# Shaping a nanobody to a HutD-family protein

A surface that mixes exposed charges with greasy side chains poses a chemical problem: a binder must cover the nonpolar parts without stranding the polar ones. This site, on a HutD-family protein from Xanthomonadaceae, is such a surface, with aspartates and arginines among leucines, prolines and a tryptophan.

Target sequence: MVADLPAPQVLPAHEHRRERWRNGLGWTRQIMAWPAGDAHWLWRLSVAEIEQPAPYSTFPGVDREHVLLEGEGLRLRFGDGRLEALDPPGGRARFAGEVPVTGEPLGGRAVALNLMWRRDAFQAELLHRPLVGPMLFFAGGAETWLLYLRSGQARFDAASGLAPMAQGDAAVLAAPARRRFLLDGGGELLAMRLRLRTPG

Starting nanobody: QVQLQESGGGLVQPGGSLRLSCAASGLVGYVISSSWYRQAPGKERELVATTYIRSGGTQYADSVKGRFTISRDNAKNTVSLQMNSLKPEDTAVYYCNLYVVKSLRLERYWGQGTQVTVSS

Folding the sequences together gives this model.
Amino acid sequence: MVADLPAPQVLPAHEHRRERWRNGLGWTRQIMAWPAGDAHWLWRLSVAEIEQPAPYSTFPGVDREHVLLEGEGLRLRFGDGRLEALDPPGGRARFAGEVPVTGEPLGGRAVALNLMWRRDAFQAELLHRPLVGPMLFFAGGAETWLLYLRSGQARFDAASGLAPMAQGDAAVLAAPARRRFLLDGGGELLAMRLRLRTPG
Amino acid sequence: QVQLQESGGGLVQPGGSLRLSCAASGLVGYVISSSWYRQAPGKERELVATTYIRSGGTQYADSVKGRFTISRDNAKNTVSLQMNSLKPEDTAVYYCNLYVVKSLRLERYWGQGTQVTVSS
């Protein structure tokens, strides 16, 4: 077997272990880093909790997308002079991991989703979607989907064998060849498509 | 099929240097990264160094930073690891590894390994 793929699975919120940042100024709940258990991860999904202005770690060769999940807002102050405002609902920013950034919460605590990927390996697209009944995802070959359920409840088709999703749960959808996943429910969904880069 | 051939291992005194090389043949697809891993007896395999082909970016394990340098010769399709200031703790089998996009899939290839022994 030469293909290297994550297993399709639901990653329940209660299993996302909270770790303090080295600087003591925030918390990270890692959802998944893939490949698992390897310092050579190619993408990583996590949630940051920021209670006071805090510098972020830098990640050379990595692109990031940051989406506000909870709080009154989050300001990202970049070392290159850029200021991005992440306001409710769902304010977001995409930036290079090399650039120094300080996260500045408004009104206390801010909670934000953090998608990181090696730019040499993947393109990424983040979609904010209301979930109203069934939604289809096709994964396989060059495409992996990561899902985060911001609110509501949902379940996958029974043939998938996947656990249901509740608020704060994530899922990874992947297959060696094109495969259909049907998610049915209600709420608000962040859907992230990671596509392997090809030459040119 | 992709084949990886490591060379350059051997016995060296503490403080010495070695240069490992890994030549790839039969390569079809787009190489994303070239890496060196090592495994000491009774320990798990660990990442030593990586270079990313398109960007040229590098990563190193903390234990080898400043002592080891990864480099790639694109014309010869070879990745090398210059190991300086070697310590007994660097004793291990060193493996070449490639991540390749082939037929819209990510595939990982390993070499057979080359022994590095650092002892007085």

Every structure here is computed, and every verdict on binding comes from prediction rather than measurement. Numbering runs sequentially along each chain, not by an antibody scheme. Edited positions belong to the binder, and the residues they touch belong to the target. Each candidate is built on the incumbent, the best design so far.

## The CDR loops and the target's aspartates

The first candidate changes Q to W at position 59, L to Q at 104, R to P at 105 and R to N at 108. Q59 hydrogen-bonds to target R118, L104 pairs backbones with A142, R105 grazes A3, P176 and L196, and R108 forms a salt bridge with D38. Is this predicted to enhance affinity, reduce it or leave it alone?

Reduce it greatly. No reliable pose emerges. Proline may distort CDR3, but any of the edits could be responsible.

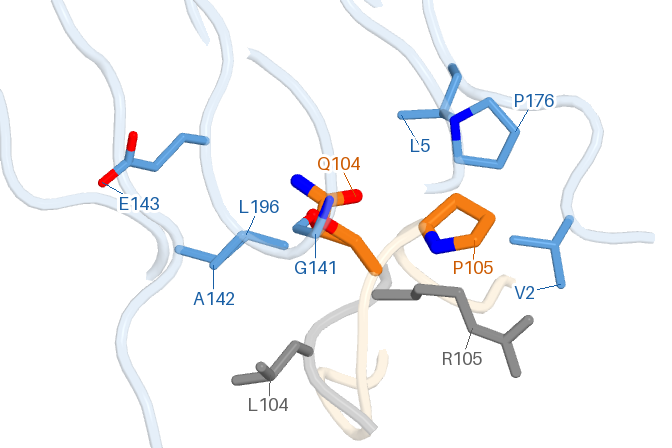
L to Q at 104 and R to P at 105 near target A142 and P176, with old side chains gray, new ones orange and target residues blue. Here and below, any dashes link polar atoms that lie close in one sampled model; the text counts only contacts that most of the models share.

Suppose the incumbent acquires R to N at position 54, Y to M at 99, R to M at 105 and E to K at 107. R54 brushes target D120, Y99 hydrogen-bonds to D4 and rests on H40 and L42, R105 touches little, and E107 lies against V2. Which way does predicted binding move?

Downward. N54 engages D120, M105 meets A3 and K107 meets M1, but M99 keeps only L42. CDR3 loses its backbone bonds to D4 and A142, which may outweigh the gains.

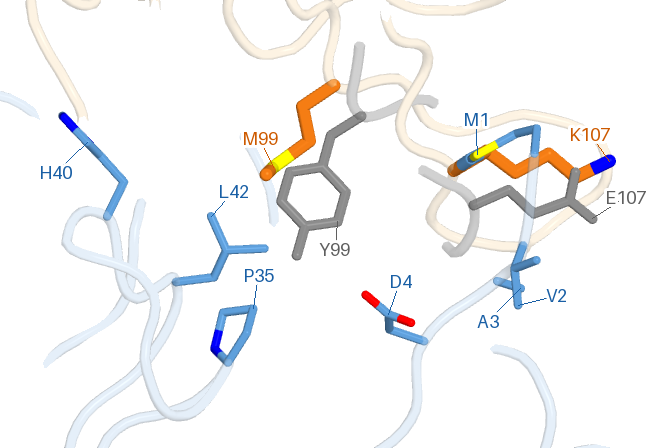
Y to M at 99 and E to K at 107 near target M1, D4 and L42.

Consider Y to I at position 30, R to I at 54, Y to F at 99 and V to E at 101. The originals touch target P199, D120 (faintly), the D4–H40–L42 patch and L196, respectively. Which is predicted to bind more tightly, candidate or incumbent?

The incumbent, by far; the candidate cannot be placed with confidence. Removing the hydroxyl at 99 and putting a charge beside L196 are both plausible costs.

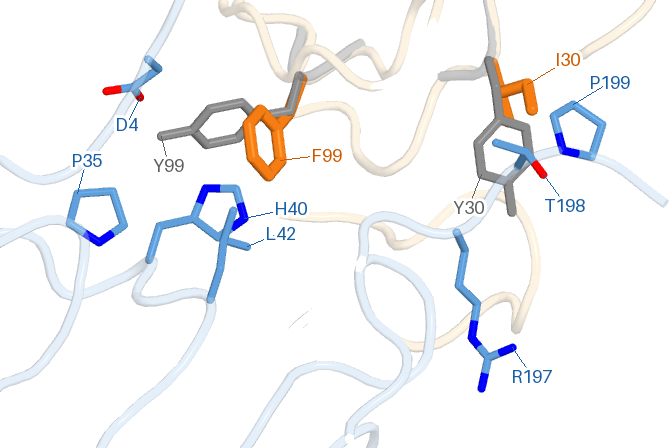
Y to F at 99 and Y to I at 30, overlaid on the earlier pose near target D4, H40 and P199.

Binder S55 hydrogen-bonds to target D120, while L106 pairs backbones with D4 and nestles against W34 and L196. After S to H at position 55 and L to F at 106, how well is the nanobody expected to bind?

Much less well, with no dependable pose. Both edits add a ring, perhaps where there is little room.

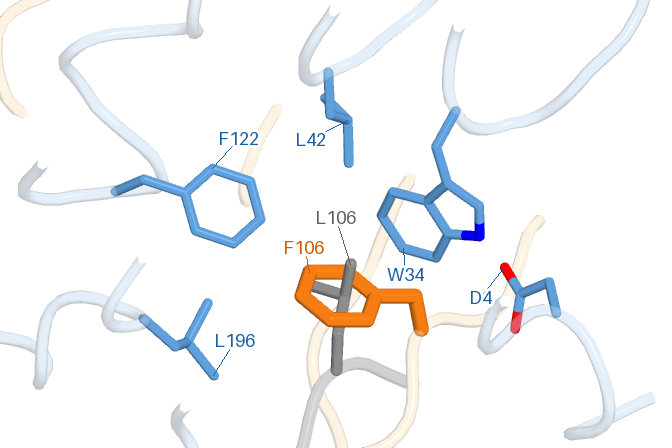
L to F at 106 near target W34, L42 and L196.

Now take S to R at position 35, R to V at 54, Y to N at 99 and L to T at 104. S35 and R54 skim target H40 and D120, Y99 spans D4, H40 and L42, and L104 sits on A142. Is the predicted effect beneficial, detrimental or neutral?

Strongly detrimental, and the pose is unresolved. Asparagine probably cannot cover what tyrosine does, though the other edits cloud that reading.

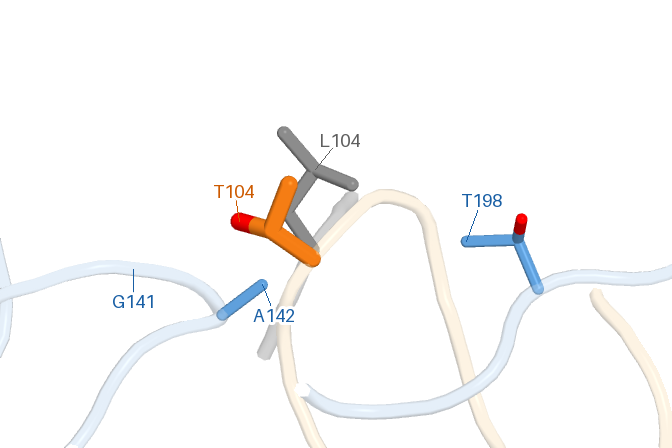
L to T at 104, overlaid on the earlier pose near target G141, A142 and T198.

How would you classify the predicted affinity effect of S to Y at position 55, L to D at 106 and R to Y at 108? These residues hold target D120, the W34–L196 patch and D38, respectively.

Sharply affinity-reducing, without a credible pose. Aspartate at 106 would bring a charge against greasy residues and near target D4, a likely penalty.

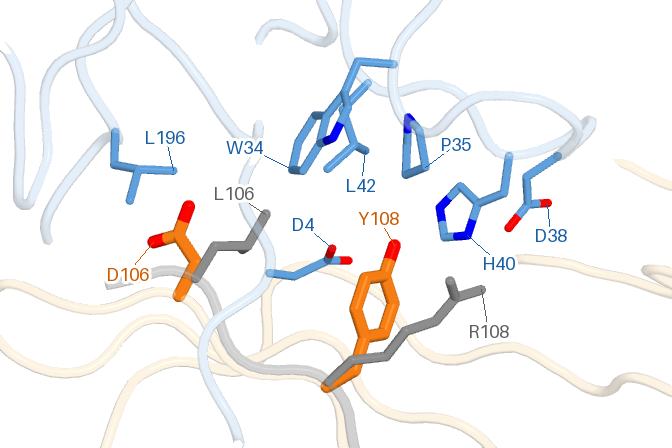
L to D at 106 and R to Y at 108, overlaid on the earlier pose near target W34, D38 and L196.

## CDR2 and the target's N-terminus

Imagine Y to F at position 30, Y to W at 52, S to T at 55 and Y to I at 99. Y30 rests on target P199, Y52 hydrogen-bonds to H40 and R118, S55 to D120, and Y99 to D4. Where does predicted binding go?

Down. F30 keeps P199, W52 lies against H40, L42 and R118, and T55 shifts to R119. I99 scarcely reaches H40, and L106 loses its backbone bond to D4. That bond also vanishes with M99, suggesting that tyrosine helps seat CDR3.

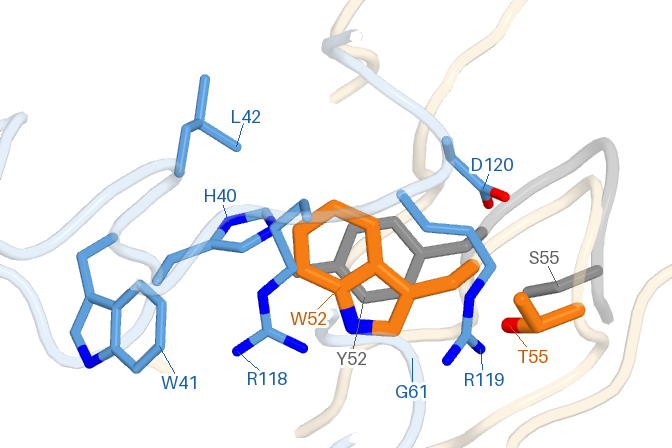
Y to W at 52 and S to T at 55 near target H40, R118 and D120.

Another candidate combines Y to F at position 30, S to T at 55 and E to Y at 107, where the originals contact target P199, D120 and V2. Does it or the incumbent bind more tightly in the model?

Neither; they look equivalent. F30 retains P199, T55 bonds to D120, and Y107 spreads over M1, V2 and A3. Small packing losses at target A39 and D4 may offset the added coverage.

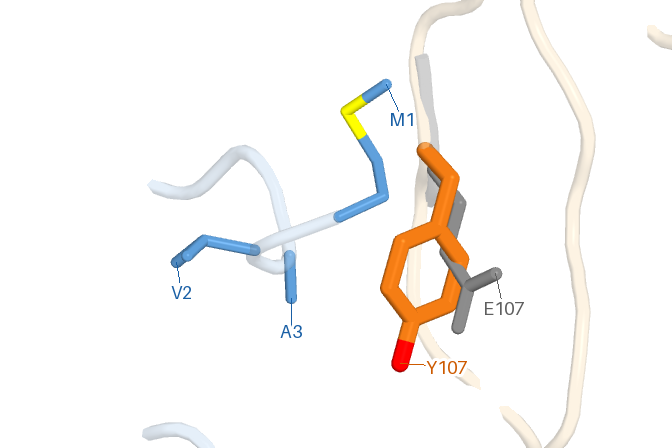
E to Y at 107 near target M1, V2 and A3.

Y52 lies among target H40, R118 and D120, S55 bonds to D120, L104 meets A142, and E107 meets V2. After Y to R at position 52, S to D at 55, L to I at 104 and E to Y at 107, how good is predicted binding?

Far poorer, with no trustworthy pose. Repulsion is a reasonable suspect, since R52 would face target R118 and D55 would face D120.

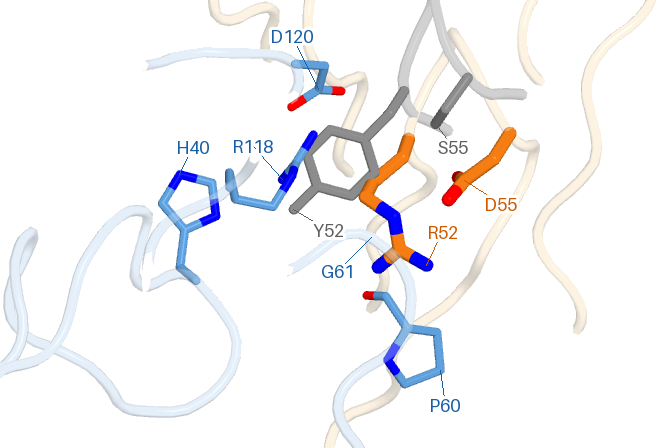
Y to R at 52 and S to D at 55 near target R118 and D120.

Pair Y to W at position 52 with R to L at 105. The tyrosine hydrogen-bonds to target H40 and R118, and the arginine only brushes A3, P176 and L196. Which label fits the prediction: beneficial, detrimental or neutral?

Beneficial, and this becomes the incumbent. W52 trades hydrogen bonds for packing across H40, L42, R118 and D120. L105 settles among A3, L5, G141 and P176, a nonpolar patch that probably suits leucine better than a charge. Binder R54 also gains a salt bridge to D120. The edits cannot be credited separately.

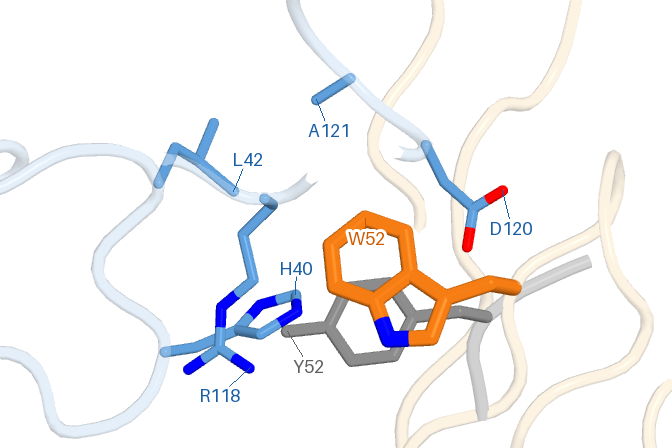
Y to W at 52 near target H40, L42, R118 and D120.

## CDR3 and the surrounding rim

L106 still sits against target W34 and L196, and R108 bridges to D38. Are L to T at position 106 and R to N at 108 predicted to be affinity-enhancing, affinity-reducing or neutral?

Heavily affinity-reducing, and no convincing pose remains. Larger, charged and smaller replacements at 106 all accompany such losses, which suggests a close fit for leucine, although none is tested alone.

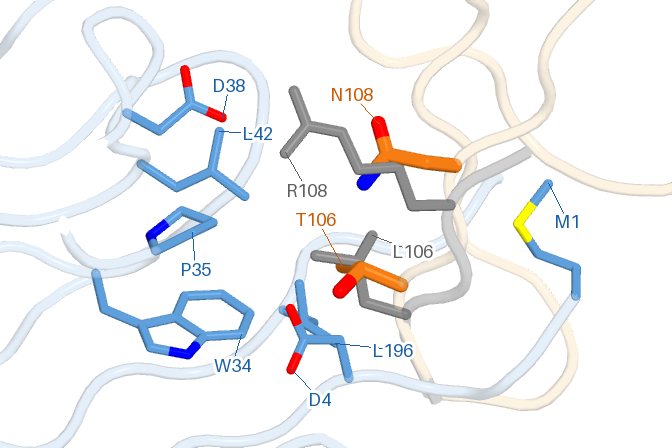
L to T at 106 and R to N at 108 near target W34, D38 and L196.

Let the incumbent acquire S to T at position 55, E to Y at 107 and R to S at 108. S55 bonds to target D120, E107 now hardly meets M1 and A3, and R108 pairs with D38. In which direction does predicted binding move?

Upward, and all three edits carry forward. T55 bonds to and packs against D120, Y107 covers M1 through A3, and S108 exchanges the salt bridge for a backbone hydrogen bond to D4. A small residue at 108 may let CDR3 lie closer to the target's N-terminus.

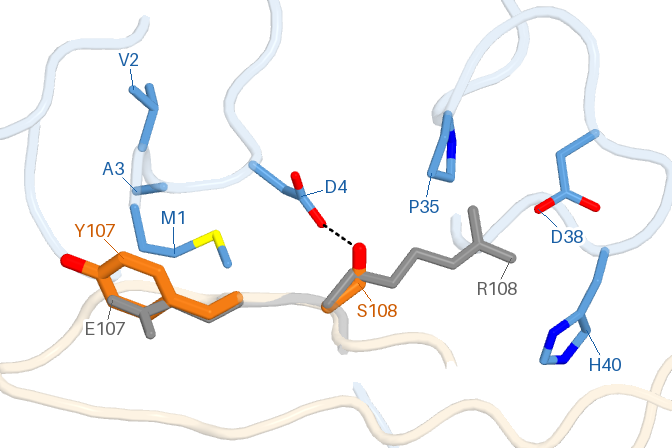
E to Y at 107 and R to S at 108 near target V2, D4 and D38.

Compare the incumbent with a candidate carrying Y to F at position 30 and L to N at 104. Y30 touches target P199, while L104 touches G141 and pairs backbones with A142. Which is the tighter predicted binder?

They come out about even, so the incumbent stays. F30 keeps P199, and N104 keeps the A142 bond while leaning on T198. That bond uses the main chain, which may explain the tolerance.

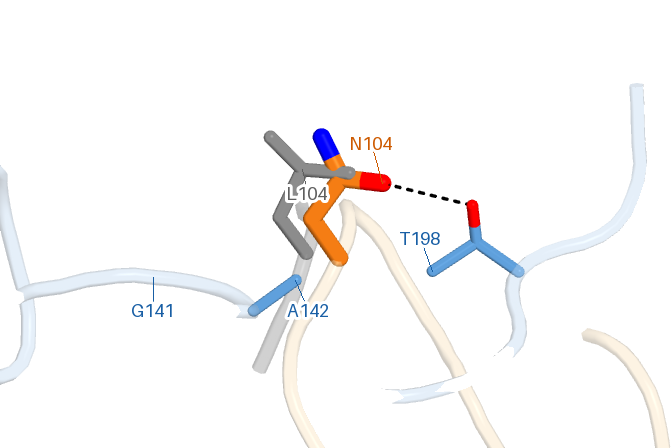
L to N at 104 near target G141, A142 and T198.

W52 now covers target R118, D120 and A121, and S108 bonds to D4. After W to E at position 52 and S to Y at 108, how well should the design bind in the model?

Far less well, with no assured pose. Glutamate gives up a broad ring and adds charge near D120, while tyrosine may crowd D4.

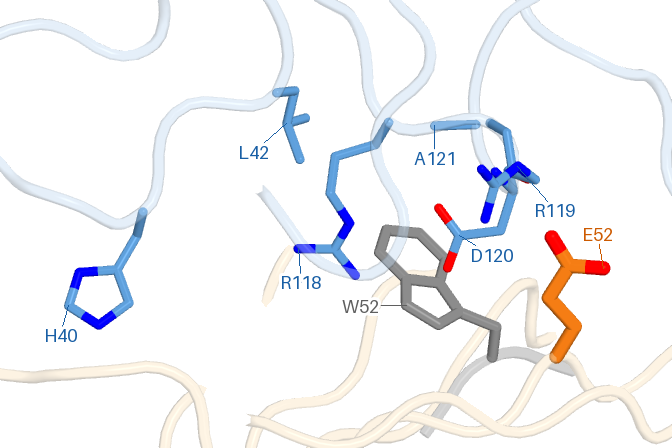
W to E at 52 near target R118, D120 and A121.

L105 fills the patch of target A3, L5, G141 and P176, and Y109 rests on M1. Would you call L to T at position 105 with Y to I at 109 beneficial, detrimental or neutral for predicted binding?

Very detrimental. I109 still meets M1, but T105 reaches only A3, and binder R54 loses its salt bridge. Threonine is probably too short and polar for this patch.

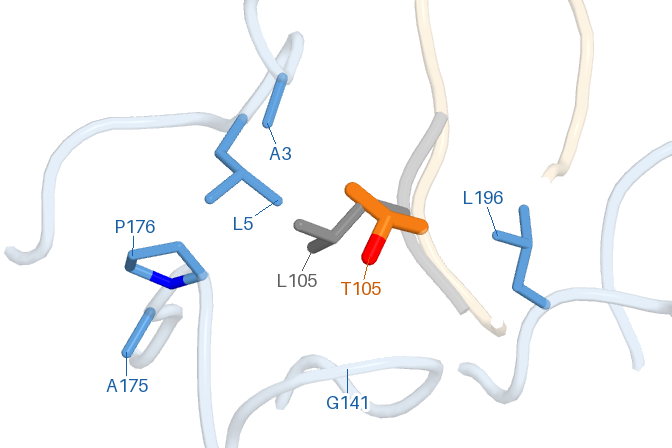
L to T at 105 near target A3, L5, G141 and P176.

S108 bonds to target D4, and Y109 touches M1. How do S to R at position 108 and Y to L at 109 change predicted affinity?

They reduce it. R108 restores the D38 salt bridge but gives up the bond to D4, while L109 keeps M1. The bridge may be worth less than the bond, though the edit at 109 could also contribute.

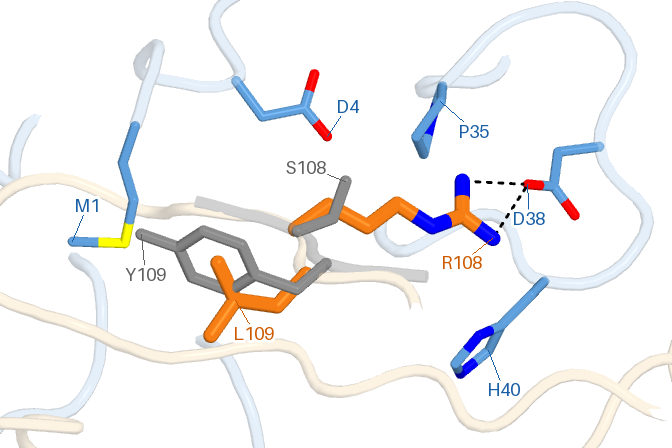
S to R at 108 and Y to L at 109 near target M1, D4 and D38.

Suppose the incumbent takes Y to A at position 30, S to M at 34, T to S at 50 and L to E at 104. Y30 touches target P199, S34 has no steady partner, T50 grazes H40, and L104 meets G141 and A142. Which way does predicted binding shift?

Upward, and these edits are kept. A30 still touches P199, E104 retains the A142 backbone bond, and M34 and S50 make no stable contact. Binder I32 and V101 now reach P199, perhaps because alanine leaves room. The contacts do not single out a cause.

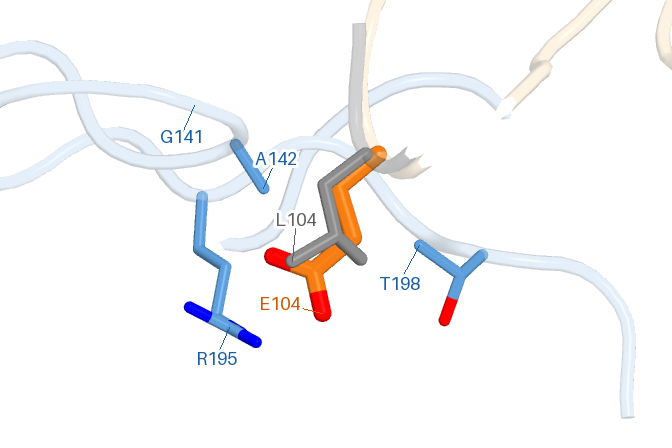
L to E at 104 near target G141, A142 and R195.

## What this target wants

That last candidate is the best overall, with a confidently modelled interface and far better predicted binding than the start.

Final nanobody: QVQLQESGGGLVQPGGSLRLSCAASGLVGAVISMSWYRQAPGKERELVASTWIRTGGTQYADSVKGRFTISRDNAKNTVSLQMNSLKPEDTAVYYCNLYVVKSELLYSYWGQGTQVTVSS

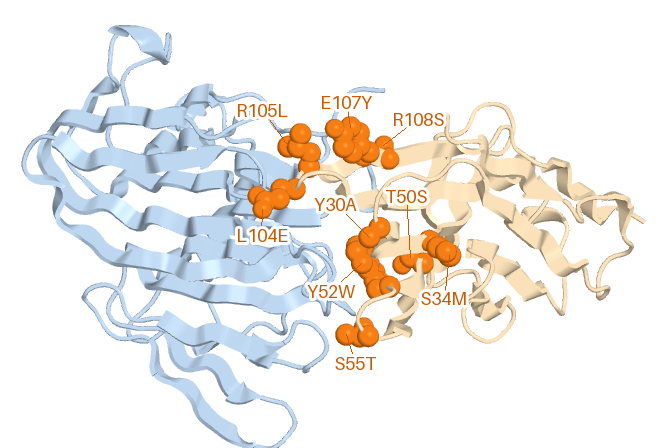
The final complex, with the target pale blue, the binder pale orange and side chains that differ from the start as orange spheres.

The predictions favor a CDR3 held by backbone bonds, from binder position 104 to target A142 and from 106 and 108 to D4. Around those bonds they favor leucine at 105 against target L5 and P176, leucine at 106 against W34 and L196, and tyrosine at 99 against L42. Tyrosines at 107 and 109 cover the target's N-terminus, with a small serine between them. Position 104 can accept asparagine or glutamate, and position 30 needs no ring to meet target P199.

In CDR2 the predictions favor tryptophan at 52 over target R118, with arginine at 54 and a small hydroxyl side chain at 55 engaging D120.

They argue against charge at 52, bulk or acid at 55, a short polar residue at 105, and replacing binder Y99 or L106. Because the edits come in groups, these preferences are inferences from recurring patterns.